Student: What is the target, and where does the binder sit on it?

Tutor: It is a Ppx/GppA phosphatase domain-containing protein, possibly just one domain of it. The site is mostly helical, mixing nonpolar side chains with many charged ones.

Student: The target sequence is: MTSPTVALHIGSEQTEITVRQENGDVTQLRLTLGSQLTSLGYFRHSPPTPDEMENAIMAVEDEIMRVRHDIPTNAKLTSADNDIRALARLAGVAENEQMPLSVEAVERTFDRLALVINGHPASFEGIPDGNDFAATLLILREFMHHLQFGEVVVKGAKFVL

The starting binder, a 63-residue minibinder, is: SLKELEIFLRYKIRYPVRRFVYEILDSLGIDDDDDEDREIINEIINELTNIIVKKIIKMIMNQ

This is the structural model for those sequences.
Amino acid sequence: MTSPTVALHIGSEQTEITVRQENGDVTQLRLTLGSQLTSLGYFRHSPPTPDEMENAIMAVEDEIMRVRHDIPTNAKLTSADNDIRALARLAGVAENEQMPLSVEAVERTFDRLALVINGHPASFEGIPDGNDFAATLLILREFMHHLQFGEVVVKGAKFVL
Amino acid sequence: SLKELEIFLRYKIRYPVRRFVYEILDSLGIDDDDDEDREIINEIINELTNIIVKKIIKMIMNQ
Repeated sequence: MTSPTVALHIGSEQTEITVRQENGDVTQLRLTLGSQLTSLGYFRHSPPTPDEMENAIMAVEDEIMRVRHDIPTNAKLTSADNDIRALARLAGVAENEQMPLSVEAVERTFDRLALVINGHPASFEGIPDGNDFAATLLILREFMHHLQFGEVVVKGAKFVL
Repeated sequence: SLKELEIFLRYKIRYPVRRFVYEILDSLGIDDDDDEDREIINEIINELTNIIVKKIIKMIMNQ
């Protein structure tokens, strides 16, 4: 018997969640969240202002809570997203075919983004310029926190299969 | 600055506040199924976050 798995894809215009149950049943969920959709919808400045980020946090939380009951609490979280893999490298995870990115590392990276939002240079914090990165990090942070995932294992495309 | 500290606190406080509120709602069997209920929940979370942050800032200023 294998644990349920959840595959997360944060696309530019939508976020897709694929739930594979222990019995092999597959459910696919779509959220109106995305790196470009969310950044263009909430971030008018680059970097976002503190108020813009707070509003985005609330909107992302609201969307994620809509599917809370569809996500198994004992599932393993995975992603094949290149942007999440890049985030894992930024957070100090050793490059490998499977890269475990903890929620604690995601939170520390969000703290660095918060410094940039408060006026610190992005280059000094090692944060990529661009609101799409900020939106991706936000969506991942809220997803992991509110659905209680302690880790996402980032895989290459061939290993997701 | 105190404004920067307030912003950091708001980002840090929102998650545990939302978790606490939903734990209470779950224990009472209250669903968040419609948009009106979600608006009320978000108002509660915002007000609790504001209160907690302002009280913590006041404590820091008194030291």

How are substitutions judged?

Tutor: Each design is compared with the parent sequence, the best so far. All structures and binding outcomes are computed predictions, not measurements.

Student: Are isoleucine 7 to threonine and methionine 61 to isoleucine tolerated without loss of affinity?

Tutor: Yes, and predicted affinity even improves greatly. In the binder's first helix, Ile7 rests against target Pro50, whereas Thr7 hydrogen-bonds to target Asn118. Binder position 61, in the second helix, makes no lasting contact either way, and binder Arg38 gains a salt bridge to target Asp62. The new polar contacts may explain the gain, though neither substitution is isolated. Both carry forward.

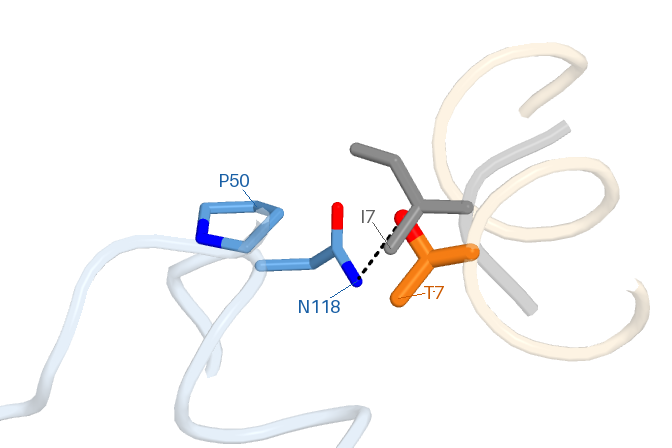
Isoleucine 7 to threonine near target Pro50 and Asn118, with the old side chain gray, the new one orange and target residues blue. These views use one predicted model apiece and draw its polar contacts as dashes; the text counts only contacts that most of the models share.

Student: Are tyrosine 11 to tryptophan, arginine 14 to methionine, aspartate 32 to serine and isoleucine 45 to valine likely to strengthen binding?

Tutor: Yes, likely. In the first helix, Trp11 keeps the tyrosine's packing against target Met53, Ile57, Phe110 and Ala114, adds Ile117, and hydrogen-bonds to Glu54 instead of the Pro50 backbone. Met14 gives up a salt bridge with target Glu54 but reaches Ile57 and Met58. The binder's loop residue 32 loses its salt bridge to target Arg68, while second-helix residue 45 stays off the interface. Fuller nonpolar packing plausibly drives the gain, and all four join the parent sequence.

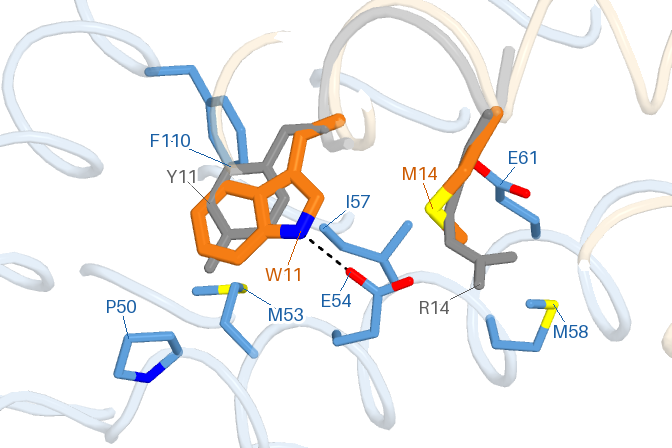
Tyrosine 11 to tryptophan and arginine 14 to methionine among target Met53, Glu54, Ile57, Met58 and Phe110.

Student: What's the likely effect of lysine 12 to glycine, tyrosine 22 to threonine, aspartate 26 to glycine and arginine 38 to lysine?

Tutor: Likely a large loss in binding, with no reliable pose. In the parent's first helix, Lys12 pairs with target Glu107 and Asp111, Tyr22 lies against Met65 and Arg68, and Asp26 pairs with Arg68. Second-helix Arg38 pairs with target Asp62. Glycines cannot form these salt bridges and may also destabilize the helix.

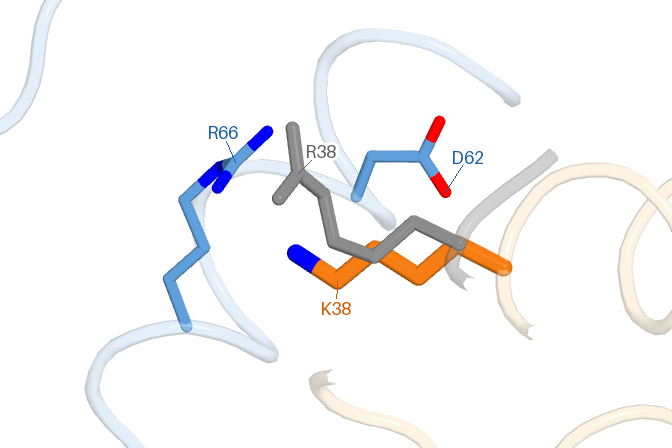
Arginine 38 to lysine beside target Asp62 and Arg66.

Student: Tell me plainly whether arginine 18 to threonine with tyrosine 22 to phenylalanine helps or harms binding.

Tutor: It harms predicted binding severely, leaving the binder's placement uncertain. The parent's first-helix Arg18 forms a salt bridge with target Glu61 and lies against Met65 and His146. Threonine is short and uncharged, while Phe22 retains its ring, so I suspect position 18 more.

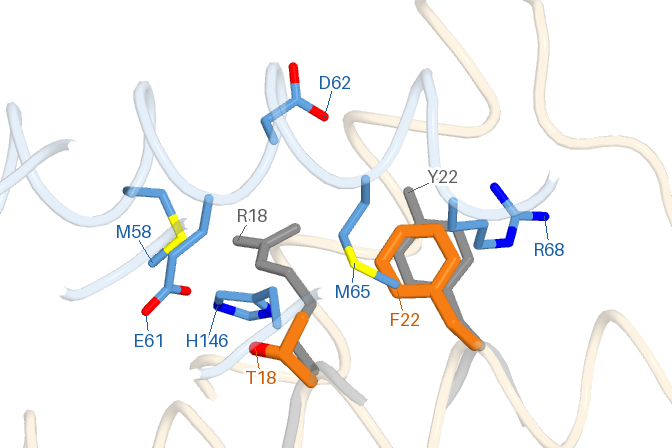
Arginine 18 to threonine and tyrosine 22 to phenylalanine, overlaid on the parent's pose near target Glu61, Met65, Arg68 and His146.

Student: What happens to binding with methionine 14 to tyrosine, arginine 18 to glutamate, aspartate 26 to serine and arginine 38 to glutamine?

Tutor: It likely falls sharply, and no dependable complex emerges. Binder Glu18 would face target Glu61 with the same charge. Ser26 and Gln38 cannot keep the salt bridges to target Arg68 and Asp62, and Tyr14 may crowd the space methionine fills. Any of these could contribute.

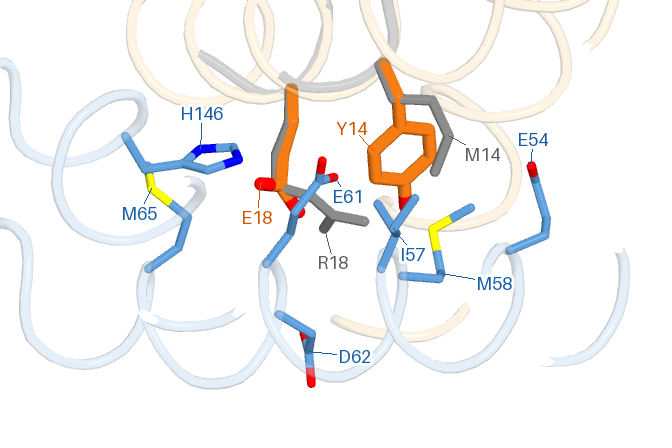
Arginine 18 to glutamate and methionine 14 to tyrosine, overlaid on the parent's pose near target Ile57, Met58 and Glu61.

Student: Say what glutamate 4 to glutamine with arginine 18 to methionine does to the interaction.

Tutor: It is predicted to loosen it drastically, leaving no trustworthy pose. Binder Glu4, early in the first helix, touches target Asn118, which glutamine could plausibly do too. Methionine keeps much of arginine's length without its charge, suggesting that packing alone cannot replace the salt bridge to target Glu61, although Gln4 may share the blame.

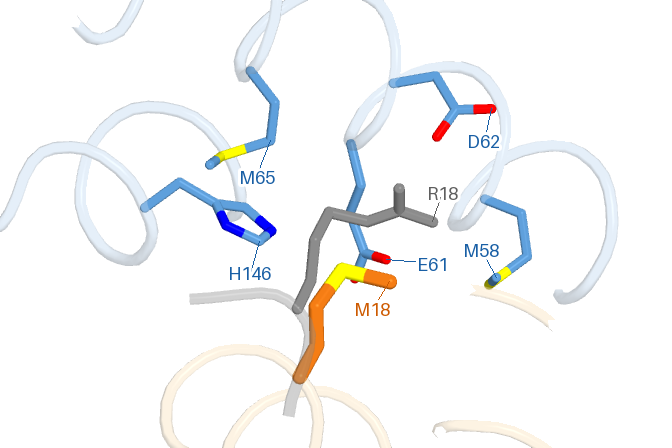
Arginine 18 to methionine near target Glu61, Met65 and His146.

Student: Is arginine 19 to isoleucine tolerated without loss of affinity?

Tutor: Yes, and predicted affinity improves. First-helix Arg19 touches target His146 and hydrogen-bonds to Gln148. Ile19 keeps only His146, and binder Tyr15 loses its own contact with that histidine. The contacts don't explain the gain, though a compact nonpolar side chain may suit this spot. Ile19 enters the parent sequence.

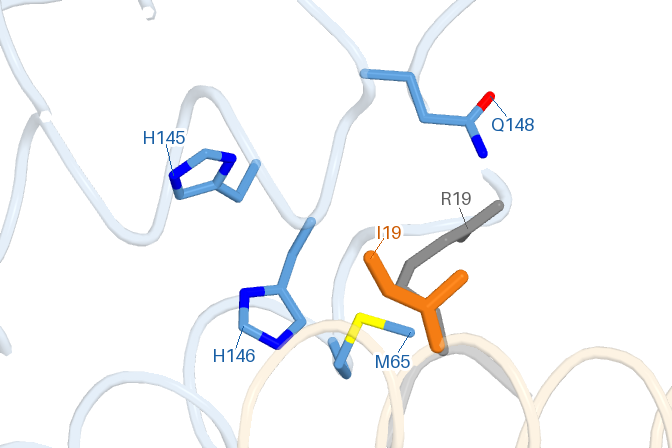
Arginine 19 to isoleucine near target His145, His146 and Gln148.

Student: Are glutamate 4 to glutamine, tryptophan 11 to methionine, methionine 14 to histidine and aspartate 26 to leucine likely to strengthen binding?

Tutor: No, they probably weaken it greatly, and the pose becomes unreliable. Binder Met11 lacks the broad ring that covers the target's nonpolar patch, His14 brings polarity beside target Ile57 and Met58, and Leu26 cannot pair with target Arg68. Gln4 may also disturb the parent's hydrogen bond to target His120.

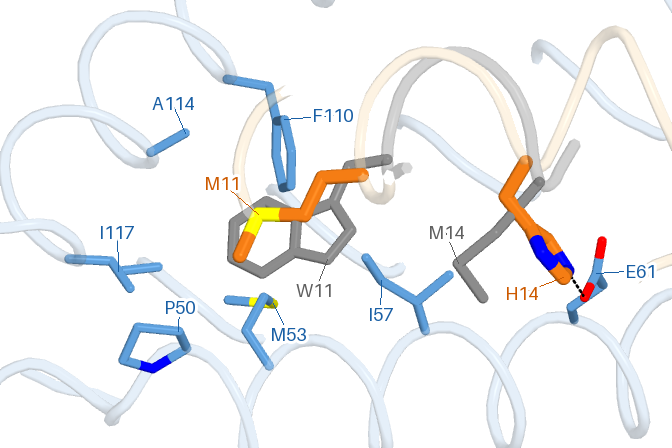
Tryptophan 11 to methionine and methionine 14 to histidine near target Met53, Ile57, Phe110 and Ile117.

Student: What's the likely effect of glutamate 39 to lysine?

Tutor: Likely no real change. This second-helix position has no persistent target contact with either side chain, which presumably lets it tolerate a charge reversal. The parent keeps Glu39.

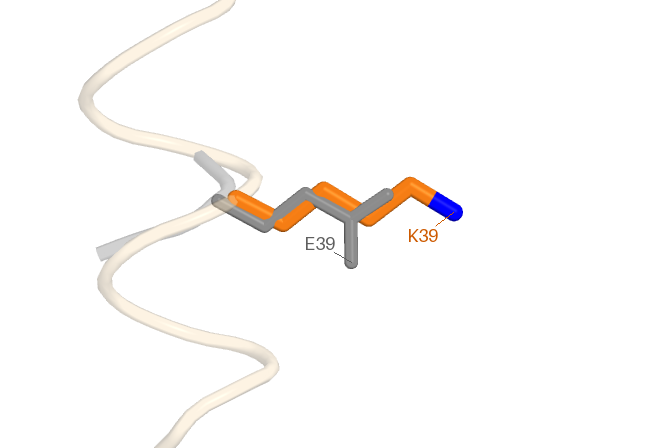
Glutamate 39 to lysine, with no target residue close enough to draw.

Student: Tell me plainly whether phenylalanine 8 to tyrosine, tryptophan 11 to glutamate, arginine 38 to histidine and asparagine 46 to aspartate help or harm.

Tutor: They do major harm in the prediction, which finds no convincing pose. Binder Glu11 would put a charge into the nonpolar patch, near target Glu54, making it my main suspect. His38 probably loses the salt bridge to target Asp62. In the parent, first-helix Phe8 touches target Asp111, and second-helix Asn46 only grazes Met58.

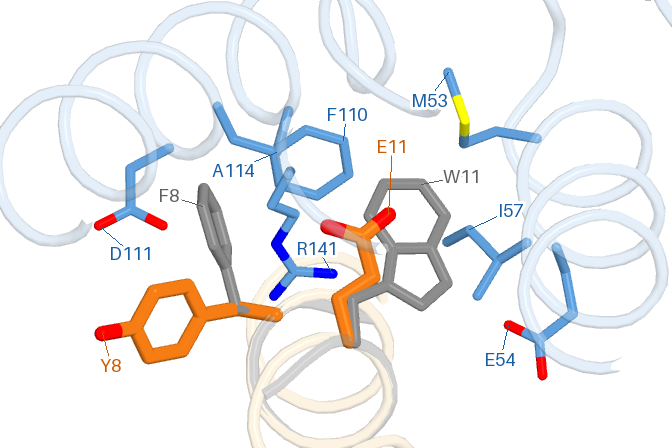
Tryptophan 11 to glutamate and phenylalanine 8 to tyrosine, overlaid on the parent's pose near target Glu54, Ile57, Phe110 and Asp111.

Student: What happens to binding with valine 17 to alanine and lysine 54 to aspartate?

Tutor: It likely goes down. Neither binder position, in the first and second helices respectively, holds a target contact before or after, so the interface offers no explanation. The binder's own fold may be affected.

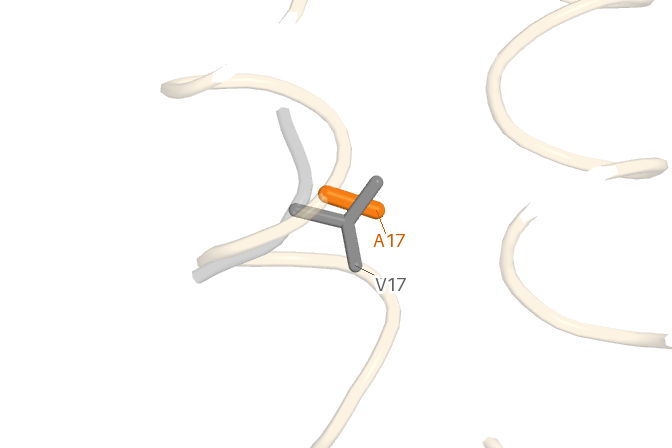
Valine 17 to alanine, with no target residue near enough to show.

Student: Say what phenylalanine 8 to aspartate with arginine 38 to lysine does to the interaction.

Tutor: It is expected to loosen it severely, with no credible pose. Binder Asp8 would replace a ring against target Asp111 with a like charge. Lys38 stays positive but may not reproduce arginine's fit between target Asp62 and Arg66. Their effects can't be separated.

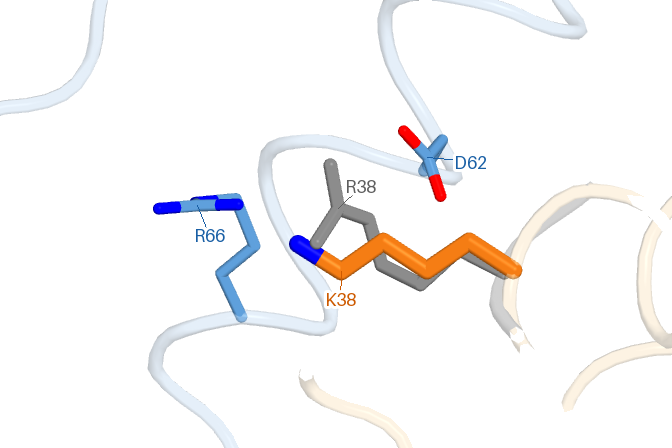
Arginine 38 to lysine, overlaid on the parent's pose beside target Asp62 and Arg66.

Student: Is phenylalanine 8 to tyrosine alone tolerated without loss of affinity?

Tutor: Yes, predicted affinity is essentially unchanged, although Tyr8 only brushes target Asp111, where phenylalanine packs. The earlier design containing Tyr8 therefore probably suffers from its other substitutions. Phe8 stays.

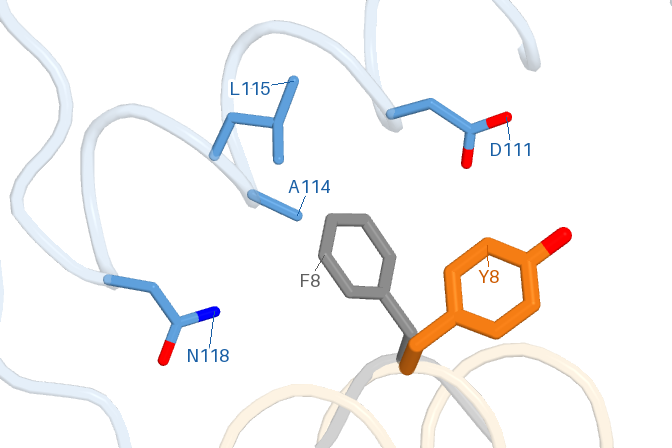
Phenylalanine 8 to tyrosine near target Asp111, Ala114, Leu115 and Asn118.

Student: Are tyrosine 22 to glutamate and serine 32 to phenylalanine likely to strengthen binding?

Tutor: No, they probably weaken it greatly, and the binder has no clear placement. Binder Glu22 removes the ring lying against target Met65 and Arg68, while Phe32 lacks the hydroxyl with which the parent's loop can hydrogen-bond to Arg68. Either loss could matter.

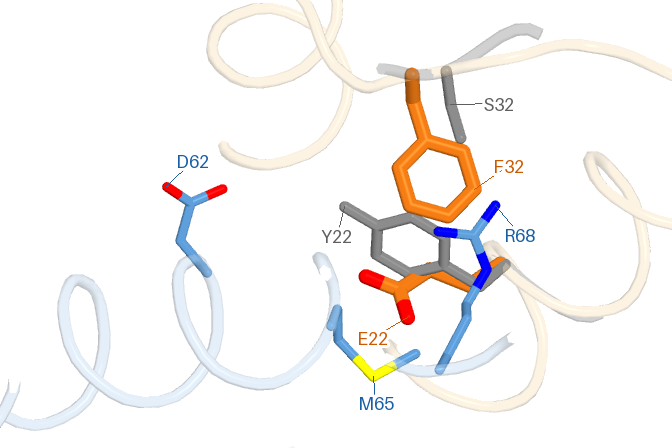
Tyrosine 22 to glutamate and serine 32 to phenylalanine, overlaid on the parent's pose near target Met65 and Arg68.

Student: What's the likely effect of isoleucine 13 to methionine?

Tutor: Likely little change. This first-helix position stays clear of the target in both forms. Binder Trp11 and Tyr15 gain packing against target Glu54 and His146 respectively, without a predicted benefit, so Ile13 remains.

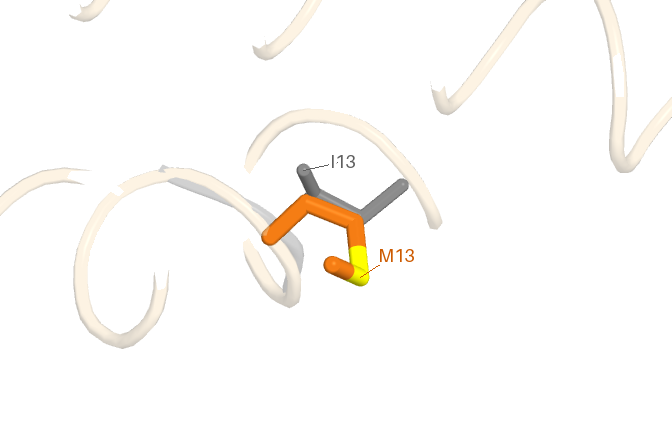
Isoleucine 13 to methionine, with no target residue within drawing range.

Student: Tell me plainly whether lysine 54 to aspartate alone helps or harms.

Tutor: Neither, really, in the prediction. Binder position 54 still has no regular target contact, and the parent keeps lysine. This points to valine 17 to alanine, alone or in combination, as the source of the earlier loss, perhaps through poorer packing inside the binder.

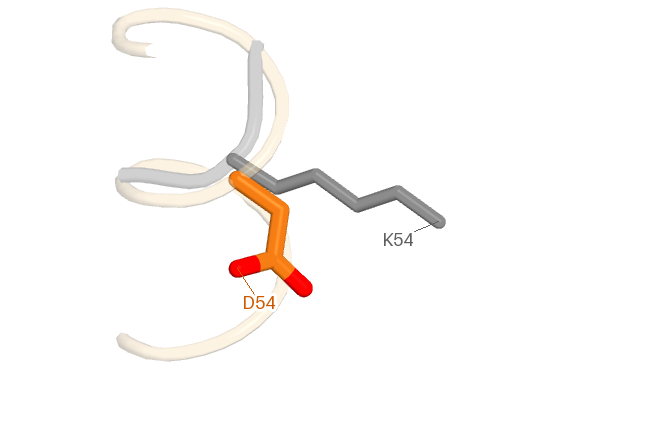
Lysine 54 to aspartate, with no target residue nearby to draw.

Student: What happens to binding with leucine 25 to valine?

Tutor: It likely stays put. Neither side chain at this first-helix position engages the target consistently, and a smaller nonpolar residue seems acceptable. Leu25 is retained.

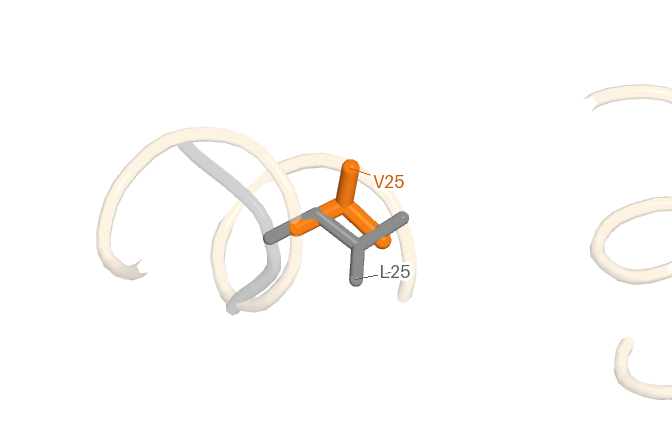
Leucine 25 to valine, with no target residue close enough to appear.

Student: Say what threonine 7 to tyrosine, phenylalanine 8 to histidine, arginine 18 to histidine and arginine 38 to glycine do to the interaction.

Tutor: They are predicted to loosen it greatly, leaving the pose unresolved. Binder His18 and Gly38 probably forfeit the salt bridges to target Glu61 and Asp62. Tyr7 adds bulk where the parent's threonine now only skims target Pro50 and Asn118, and His8 changes the ring against Asp111.

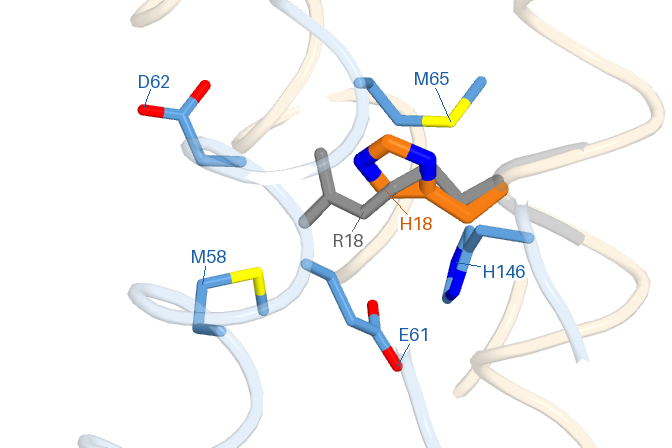
Arginine 18 to histidine, overlaid on the parent's pose near target Glu61, Met65 and His146.

Student: Which design is best overall?

Tutor: The one combining Thr7, Trp11, Met14, Ile19, Ser32, Val45 and Ile61. It is predicted to bind far better than the start, with a confidently modeled interface.

Its sequence is: SLKELETFLRWKIMYPVRIFVYEILDSLGIDSDDDEDREIINEIVNELTNIIVKKIIKMIINQ

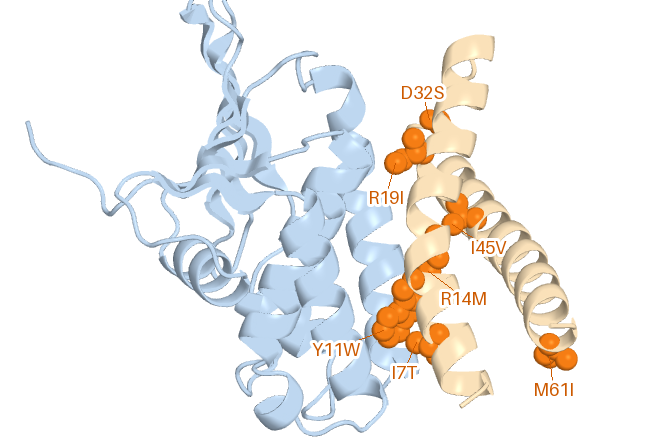
The whole final complex, with the target pale blue, the binder pale orange and side chains differing from the start as orange spheres.

Student: What does this target want from a binder?

Tutor: The predictions favor a nonpolar center flanked by matched charges, carried mainly by the first helix. They favor a large aromatic at binder position 11, against target Met53, Ile57, Phe110 and Ile117, and a flexible nonpolar residue at 14, against Ile57 and Met58. Rings at binder positions 8, 15 and 22 extend the packing, and isoleucine beats arginine at 19.

Around these, the best design pairs binder Arg10 with target Glu54, Lys12 with Glu107 and Asp111, Arg18 with Glu61, Arg38 with Asp62, and Asp26 with Arg68. Every design replacing Arg18, Arg38, Tyr22 or Trp11 fares far worse, though always alongside other substitutions.

The predictions argue against removing those residues, putting acids opposite the target's acids or into its nonpolar patch, and probably shrinking binder Val17. Binder positions 13, 25, 39 and 54 tolerate the substitutions tried, with no predicted gain.